# A helical minibinder against a clostridial DUF2922 protein

The starting design is a 94-residue helical minibinder that rests its first and third helices against the target, a DUF2922 domain-containing protein from Clostridia (possibly one domain of a longer chain).

Target: MKVLEMIFTNQQGKNVTIRVREPKEGLTKAEVDAVMNLIVTKNIFTSNGGDLVAVKGSRIVDRIVTEF

Starting binder: SEREERRRRIREFAFEILEEIQDIALSSEDEDEIRRAIKRIKERLREEIRRRRRERRRRQPEVERDDEDEDLRLLEEAMSVLIPLVFTLYLPAQ

Computed backbone of the complex, before any changes:
């Protein structure tokens, strides 16, 4: 399962990650950056350490589980 | 504080909408179905806010004026982020 992790900095300088499950194939860095900038600009998400004030980075994490 | 509690409630609201949209996107491969589901979520949330406004007016008819419209404004602001977010992350570029 692939998860997009969008990493932000809050008003206390702590990292806050917003996770989105199974993003589309071919998702680009430019598209992710546009989404992250919109999130900071519109400020609709908050955290225990205050509002999200800056973009820090993003990644796709692909977790594979093999049971025996 | 009251301001912190309102922000917390809106944050939970935005995350709840995002979670619901993800569930729909993962259960559907049809772009039109996803677009229709987003419209239904928006309409449902607008009706919920109007319902809560009617309840507040019934309880405190002489006090609750412009503060009741703040919830609708916050929903519009949240949807203005969540709709482009979903289109960008789940739907092909147009």
């Amino acid at each position: 399962m692939k998860v997009l992790e969008m990493i932000f900095t809050n008003q206390q300088g702590k990292n806050v990650t917003i996770r989105v499950r199974e993003p589309k194939e071919g998702l680009t860095k430019a598209e992710v950056d546009a989404v992250m900038n919109l999130i900071v600009t519109k400020n609709i998400f908050t955290s225990n350490g205050g509002d999200l004030v800056a973009v820090k980075g993003s990644r796709i994490v692909d977790r594979i589980v093999t049971e025996f | 504080s009251e301001r912190e509690e309102r922000r917390r409630r809106i944050r939970e609201f935005a995350f709840e909408i995002l979670e619901e949209i993800q569930d729909i996107a993962l259960s559907s491969e049809d772009e039109d179905e996803i677009r229709r589901a987003i419209k239904r979520i928006k309409e449902r949330l607008r009706e919920e806010i109007r319902r809560r406004r009617r309840e507040r007016r019934r309880r405190q008819p002489e006090v609750e004026r412009d503060d009741e419209d703040e919830d609708l404004r916050l929903l519009e602001e949240a949807m203005s982020v969540l709709i482009p977010l979903v289109f960008t992350l789940y739907l092909p570029a147009q």

Binder helix 1 runs past the target's strand from I18 to R21 and its loop around F45, with E19 and D23 forming salt bridges to the target's R21. Helix 3 lays V81, P84 and L85 along the target helix bearing V35, L38 and I39. At its end, L89 sits among the target's L4, V20, L27 and V35, and the neighboring backbone hydrogen-bonds to the target's K24.

All structures and effects on binding here are computed, not measured. Each trial is made on the template, meaning the best design so far, and compared with it.

## Trial 1: P84→S + Y90→F

With P84→S + Y90→F, the binder is predicted to bind less strongly. Both sit in helix 3. Serine only grazes the target's L38, where proline packed. Phenylalanine keeps contact with the target's V20 but loses P23 and, lacking a hydroxyl, the hydrogen bond to the R21 backbone. This trial alone cannot apportion the loss, and neither substitution is kept.

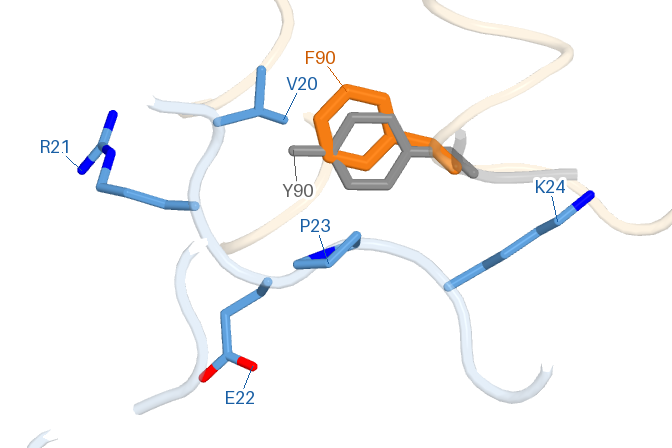
Y90→F beside target residues V20 to K24, with the old side chain gray, the new one orange and the target's residues blue. These views use one predicted model apiece and draw its polar contacts as dashes; only those that persist from model to model count as bonds in the text.

## Trial 2: Y90→F

Y90→F alone yields a binder expected to grip about as firmly as the template. The hydrogen bond to the target's R21 backbone goes again, but the ring stays against V20 and P23. The hydroxyl therefore looks dispensable, which points to serine 84, or the combination, for the previous loss. The template keeps tyrosine.

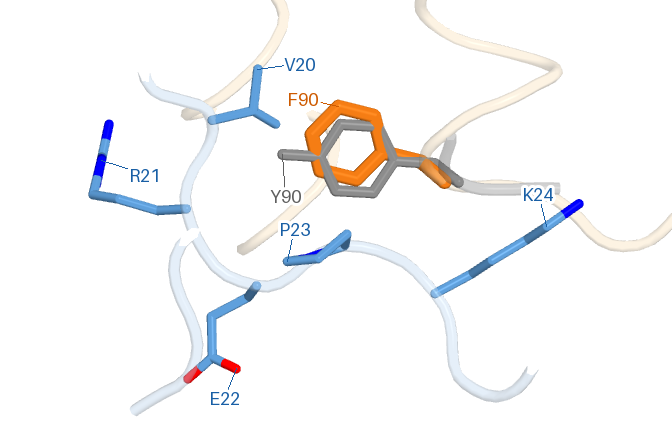
Y90→F with the target's V20, R21 and P23.

## Trial 3: A14→Y

A14→Y seems binding-neutral in the prediction. This helix 1 alanine touches the target's F45, and tyrosine reaches I44 as well. There is evidently room for a ring, but the added contact brings no benefit, and alanine stays.

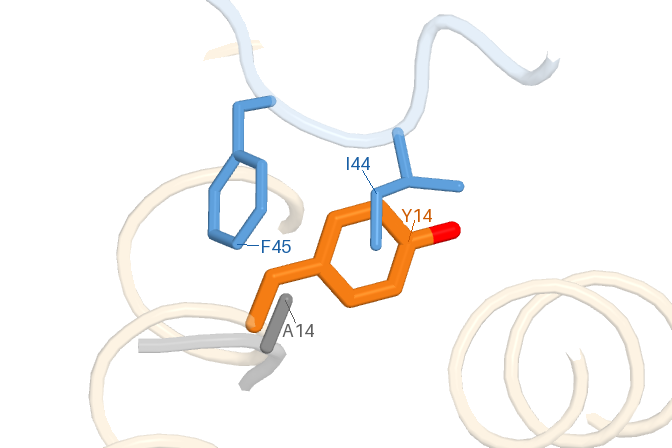
A14→Y next to the target's I44 and F45.

## Trial 4: A93→G

In predicted binding, A93→G is neither a gain nor a loss. Alanine, in the binder's tail, only brushes the target's K24 and E31, and glycine still brushes K24. The methyl group probably contributes little, and the template is unchanged.

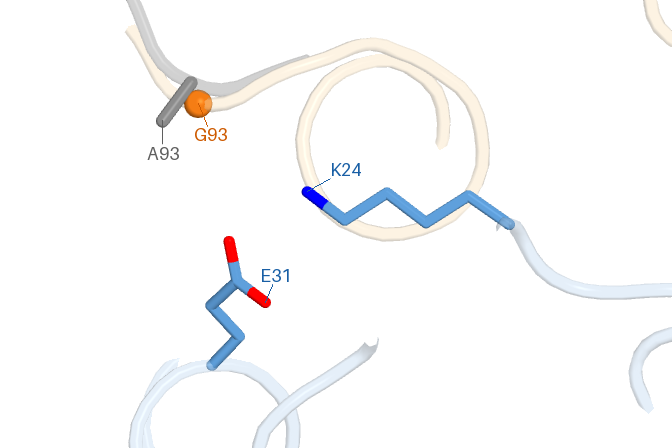
A93→G near the target's K24 and E31.

## Trial 5: Q22→R

The modelled grip of the Q22→R variant loosens. From helix 1, glutamine packs against the target's V20 and hydrogen-bonds to both the backbone and side chain of R21. Arginine hardly reaches R21, and the salt bridge from the binder's D23 to that residue disappears too. A long, positive side chain plausibly sits badly beside a target arginine. Glutamine stays.

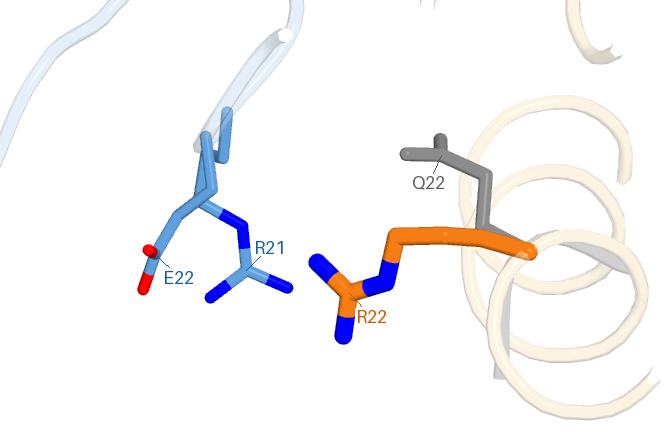
Q22→R by the target's R21 and E22, with the old binder laid onto the new pose.

## Trial 6: I10→V + E47→A

Given I10→V + E47→A, the binder should bind about as strongly, by the prediction. I10 in helix 1 just skims the target's I44, and valine makes no lasting contact. Position 47, in helix 2, has none before or after. Both seem peripheral, and neither substitution is carried forward.

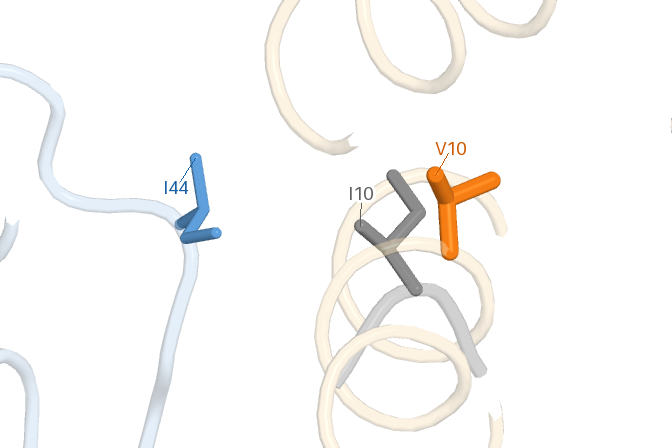
I10→V near the target's I44.

## Trial 7: L89→F

L89→F yields a binder predicted to grip more firmly. Phenylalanine retains leucine's contacts with the target's L4, V20, L27 and V35, along with the backbone hydrogen bond to K24, and adds M6 and V32. The likely explanation is that the larger, flat side chain fills a hydrophobic pocket between the target's strands and helix that leucine left partly empty. Elsewhere, the binder's E77 gains a salt bridge to the target's K42. This becomes the template.

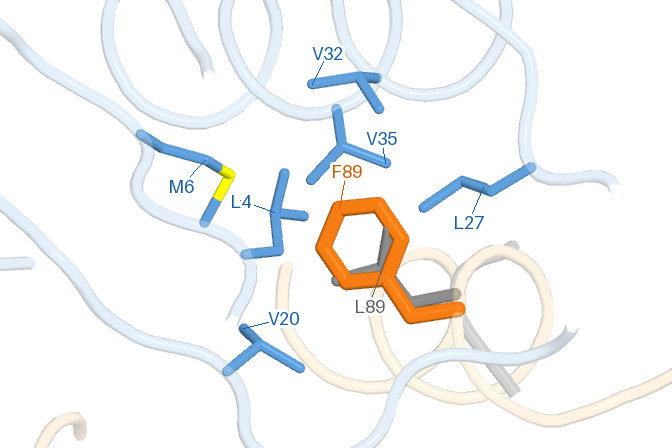
L89→F among the target's L4, M6, V20, L27, V32 and V35.

## Trial 8: T88→A

T88→A appears to leave computed binding much as it was. Alanine gives up threonine's packing against the target's E31 and V35, while the hydrogen bond to K24 survives because it uses the binder's main chain. That backbone may matter more here than the side chain. Threonine is retained.

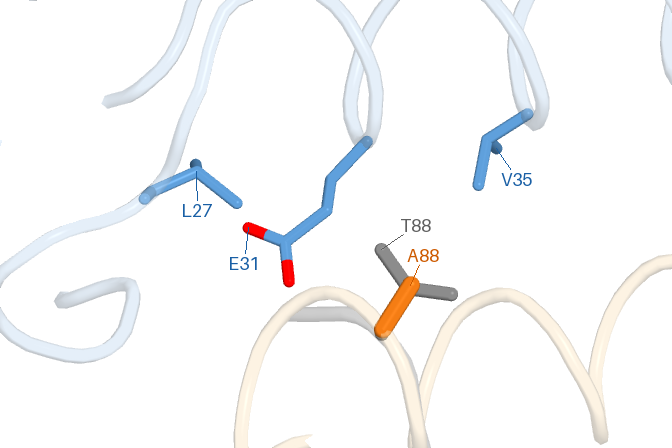
T88→A with the target's L27, E31 and V35.

## Trial 9: R11→K

For predicted binding, R11→K is an improvement over the template. Arginine in helix 1 packs against the target's I44 and T46 and forms a salt bridge with D51. Lysine preserves all of these, adds packing with N43 and F45, and hydrogen-bonds to the backbone and side chain of N43. The binder's R8 also picks up hydrogen bonds to the target's S47 and N48.

Since the charge is the same, shape is the likelier cause: a compact ammonium tip may nestle into this loop better than a broad guanidinium. K11 joins F89 in the template.

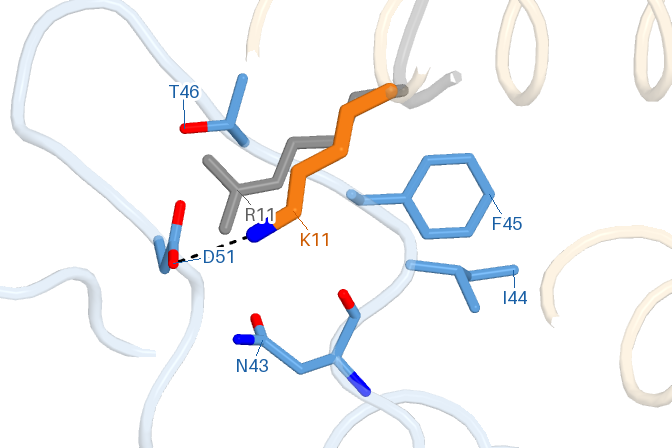
R11→K against the target's N43 to T46 and D51.

## Trial 10: L85→K

The computed grip of the L85→K variant neither tightens nor loosens. Leucine in helix 3 packs against the target's V35, whereas lysine only skirts A34, V35 and L38, perhaps keeping its charge toward solvent. The binder's R8 loses its new hydrogen bonds without an overall penalty, so they may count for little. Leucine stays.

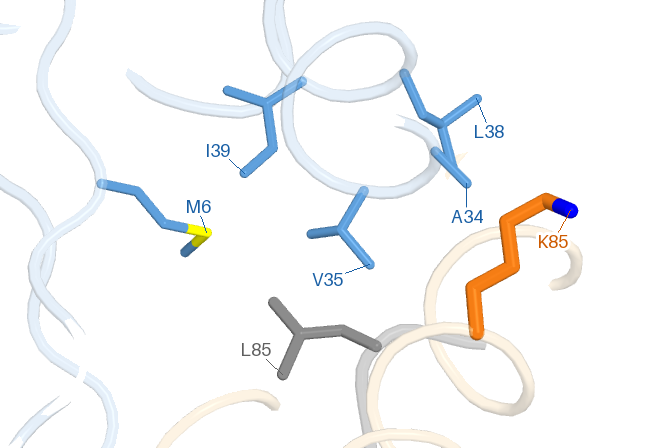
L85→K near the target's A34, V35 and L38.

## Trial 11: K11→F + E77→L

Edited by K11→F + E77→L, the binder is expected to bind less strongly. Phenylalanine still lies along the target's N43 to T46, but cannot make the hydrogen bonds to N43 or the salt bridge to D51. In helix 3, leucine replaces the salt bridge to the target's K42 with packing on K42 and I44. Hydrophobic contact apparently fails to repay the lost polar interactions, though the two effects cannot be separated. The pair is dropped.

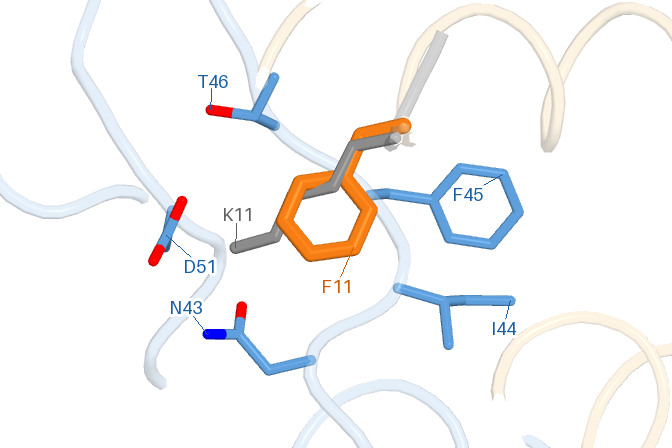
K11→F beside the target's N43 to T46 and D51.

## Trial 12: L26→V + S80→E

L26→V + S80→E gives a binder modelled to hold the target more firmly. Valine in helix 1 touches the target's R21 and E22, as leucine did. In helix 3, serine was scarcely in reach of the target's L38 and K42, and glutamate now forms a salt bridge with K42. The binder's Q22 also gains a hydrogen bond to the target's R19 backbone.

Charge pairing is an attractive explanation, but the smaller valine could also help helix 1 settle against the strand, and neither substitution is tested alone. Both enter the template.

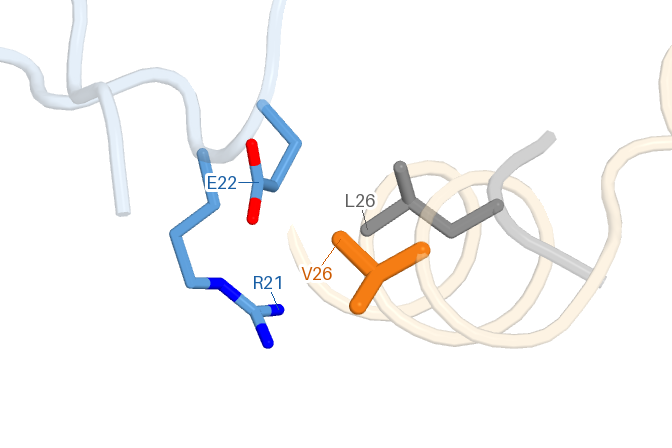
L26→V against the target's R21 and E22.

## Trial 13: P84→T

P84→T looks neutral for predicted binding. Threonine packs against the target's L38 as proline does, which the serine in trial 1 hardly managed, so a little nonpolar bulk may be all this position needs. The binder's E80 loses its salt bridge to the target's K42 at no apparent cost, a caution against crediting that bridge for the previous gain. Proline remains.

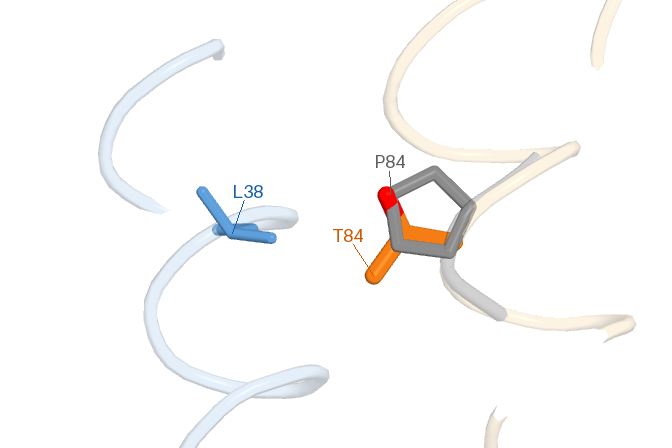
P84→T against the target's L38.

## Trial 14: E77→G

E77→G is neither a step forward nor a step back in computed binding. In this template, glutamate packs against the target's K42 without a salt bridge. Glycine makes only fleeting contact with K42 and I44, while the binder's E80 now packs against K42, possibly compensating. The template keeps E77.

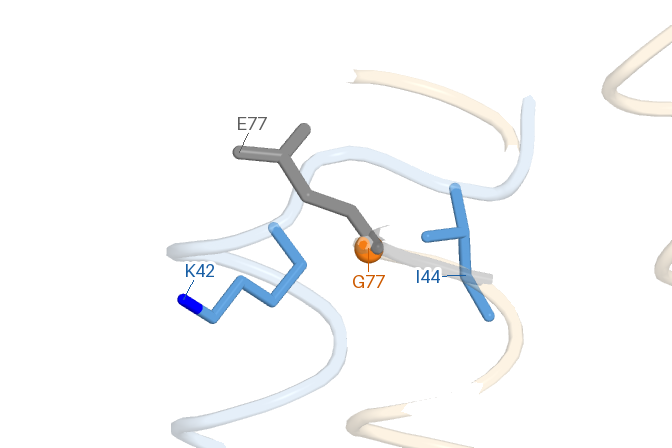
E77→G near the target's K42 and I44.

## Trial 15: Q22→V + E77→G

The predicted grip of the Q22→V + E77→G variant is about unchanged. Glycine behaves as it did alone. Valine keeps the packing against the target's V20 but gives up every hydrogen bond to R19 and R21. Those bonds thus seem expendable, suggesting that arginine's trouble at position 22 was its charge or length. Neither substitution is adopted.

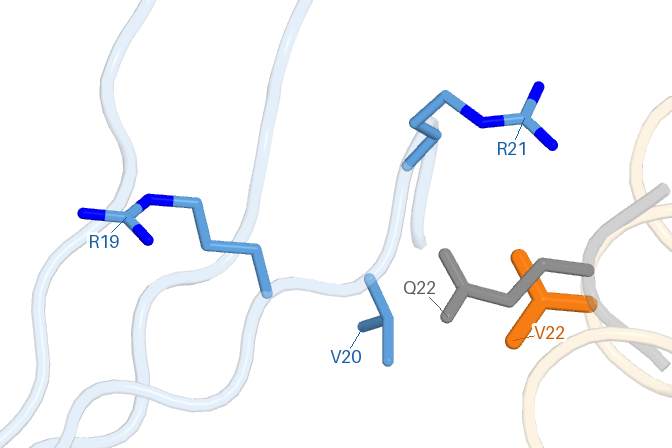
Q22→V along the target's R19, V20 and R21.

## Trial 16: R73→E

With R73→E, the binder is predicted to bind about as strongly. Arginine in helix 3 lies close to the target's similarly charged K42. Glutamate removes that pairing but finds no stable partner of its own. Any repulsion was probably mild, and the template stands.

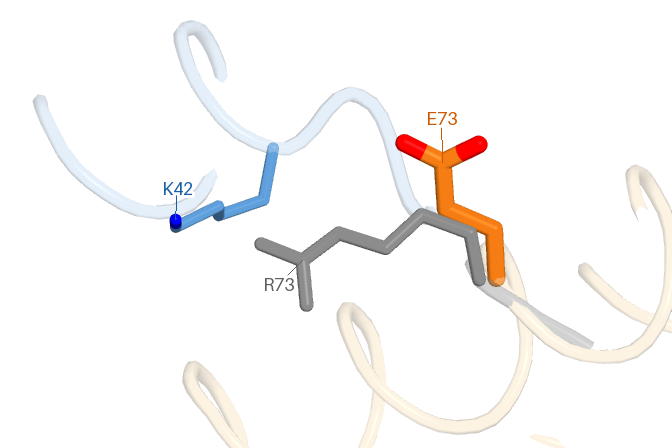
R73→E near the target's K42.

## Trial 17: F89→W

F89→W yields a binder computed to grip far less firmly. Tryptophan holds on to the target's M6, V20 and V35 and the backbone hydrogen bond with K24, but loses L4, L27 and V32. The binder's Q22, L74 and E77 shed contacts too. The indole is probably too large to seat in the pocket, disturbing the wider interface. Phenylalanine stays.

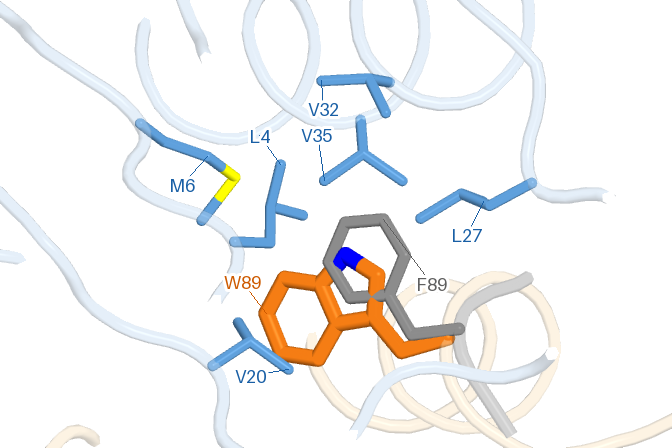
F89→W among the target's L4, M6, V20, L27, V32 and V35.

## Trial 18: R8→E + F89→I

R8→E + F89→I seems to hurt predicted binding badly. In helix 1, arginine lightly touched the target's T46 to N48, and glutamate brings a negative charge close to D51. Isoleucine contacts the target's L4, V20 and P23, but no longer M6, L27, V32 or V35. An underfilled pocket would fit the other results at position 89, but repulsion may contribute as well. Both are discarded.

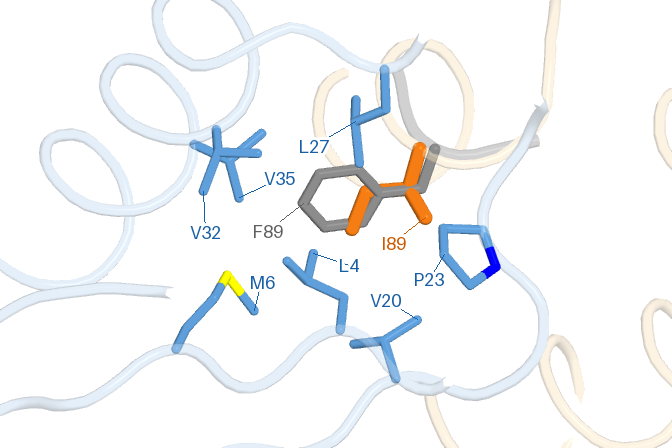
F89→I with the target's L4, M6, V20, P23, L27, V32 and V35.

## Trial 19: F15→Y + L82→A

In modelled binding, F15→Y + L82→A is a large step backward. Tyrosine in helix 1 keeps the target's F45, adds I18 and hydrogen-bonds to the T46 backbone. Alanine in helix 3 loses only leucine's glancing contacts with the target's I44 and F45. These contacts do not explain the drop. Burying a hydroxyl could be costly, or L82 could support the binder's own fold. Neither is kept.

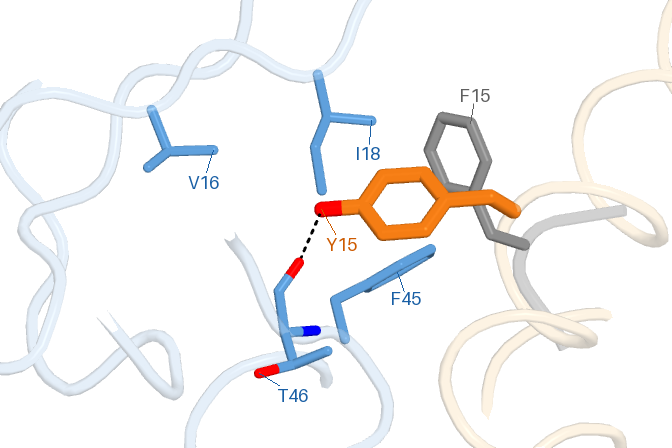
F15→Y near the target's V16, I18, F45 and T46.

## The resulting design

The best design is the template from trial 12, carrying R11→K + L26→V + S80→E + L89→F. It is predicted to bind far better than the starting design, with a confidently modelled interface.

Final binder: SEREERRRRIKEFAFEILEEIQDIAVSSEDEDEIRRAIKRIKERLREEIRRRRRERRRRQPEVERDDEDEDLRLLEEAMEVLIPLVFTFYLPAQ

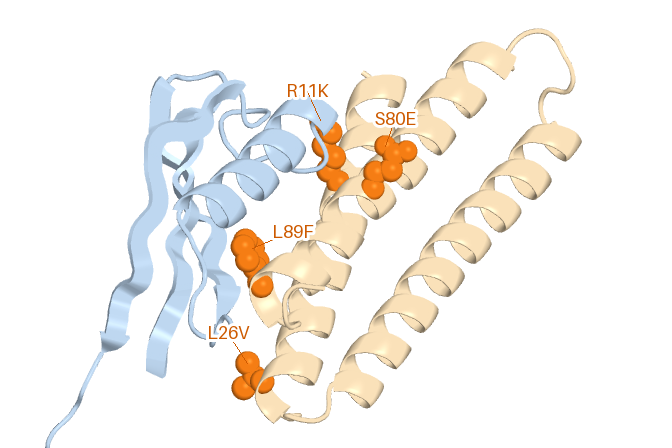
The final complex, with the target pale blue, the binder pale orange and the side chains that differ from the start as orange spheres.

## What this target wants from a binder

The predictions favor a well-fitted hydrophobic anchor at binder position 89, in the target pocket lined by L4, M6, V20, L27, V32 and V35. Phenylalanine does better than leucine and much better than tryptophan, and isoleucine fares poorly in the one pair tested. Around it, the backbone of binder residues 88, 89 and 91 consistently hydrogen-bonds to the target's K24, and an aromatic ring at 90 covers the target's V20 and P23.

At binder position 11, they favor lysine, which lies along the target's N43 to T46 loop and pairs with D51. V26 and E80 are favored together, facing the target's R21 and K42 respectively. Along the target's helix, the binder's V81 supplies broad nonpolar packing, though it was never varied, and proline or threonine serves at 84. Position 22 accepts glutamine or valine, while 14, 73, 77, 85, 88 and 93 tolerate the substitutions tried.

The predictions argue against a poorly sized residue at 89 and against arginine at 22, beside the target's R21. With less certainty about which partner is responsible, they also disfavor K11→F + E77→L, F15→Y + L82→A, and the pairs containing serine at 84 or glutamate at 8.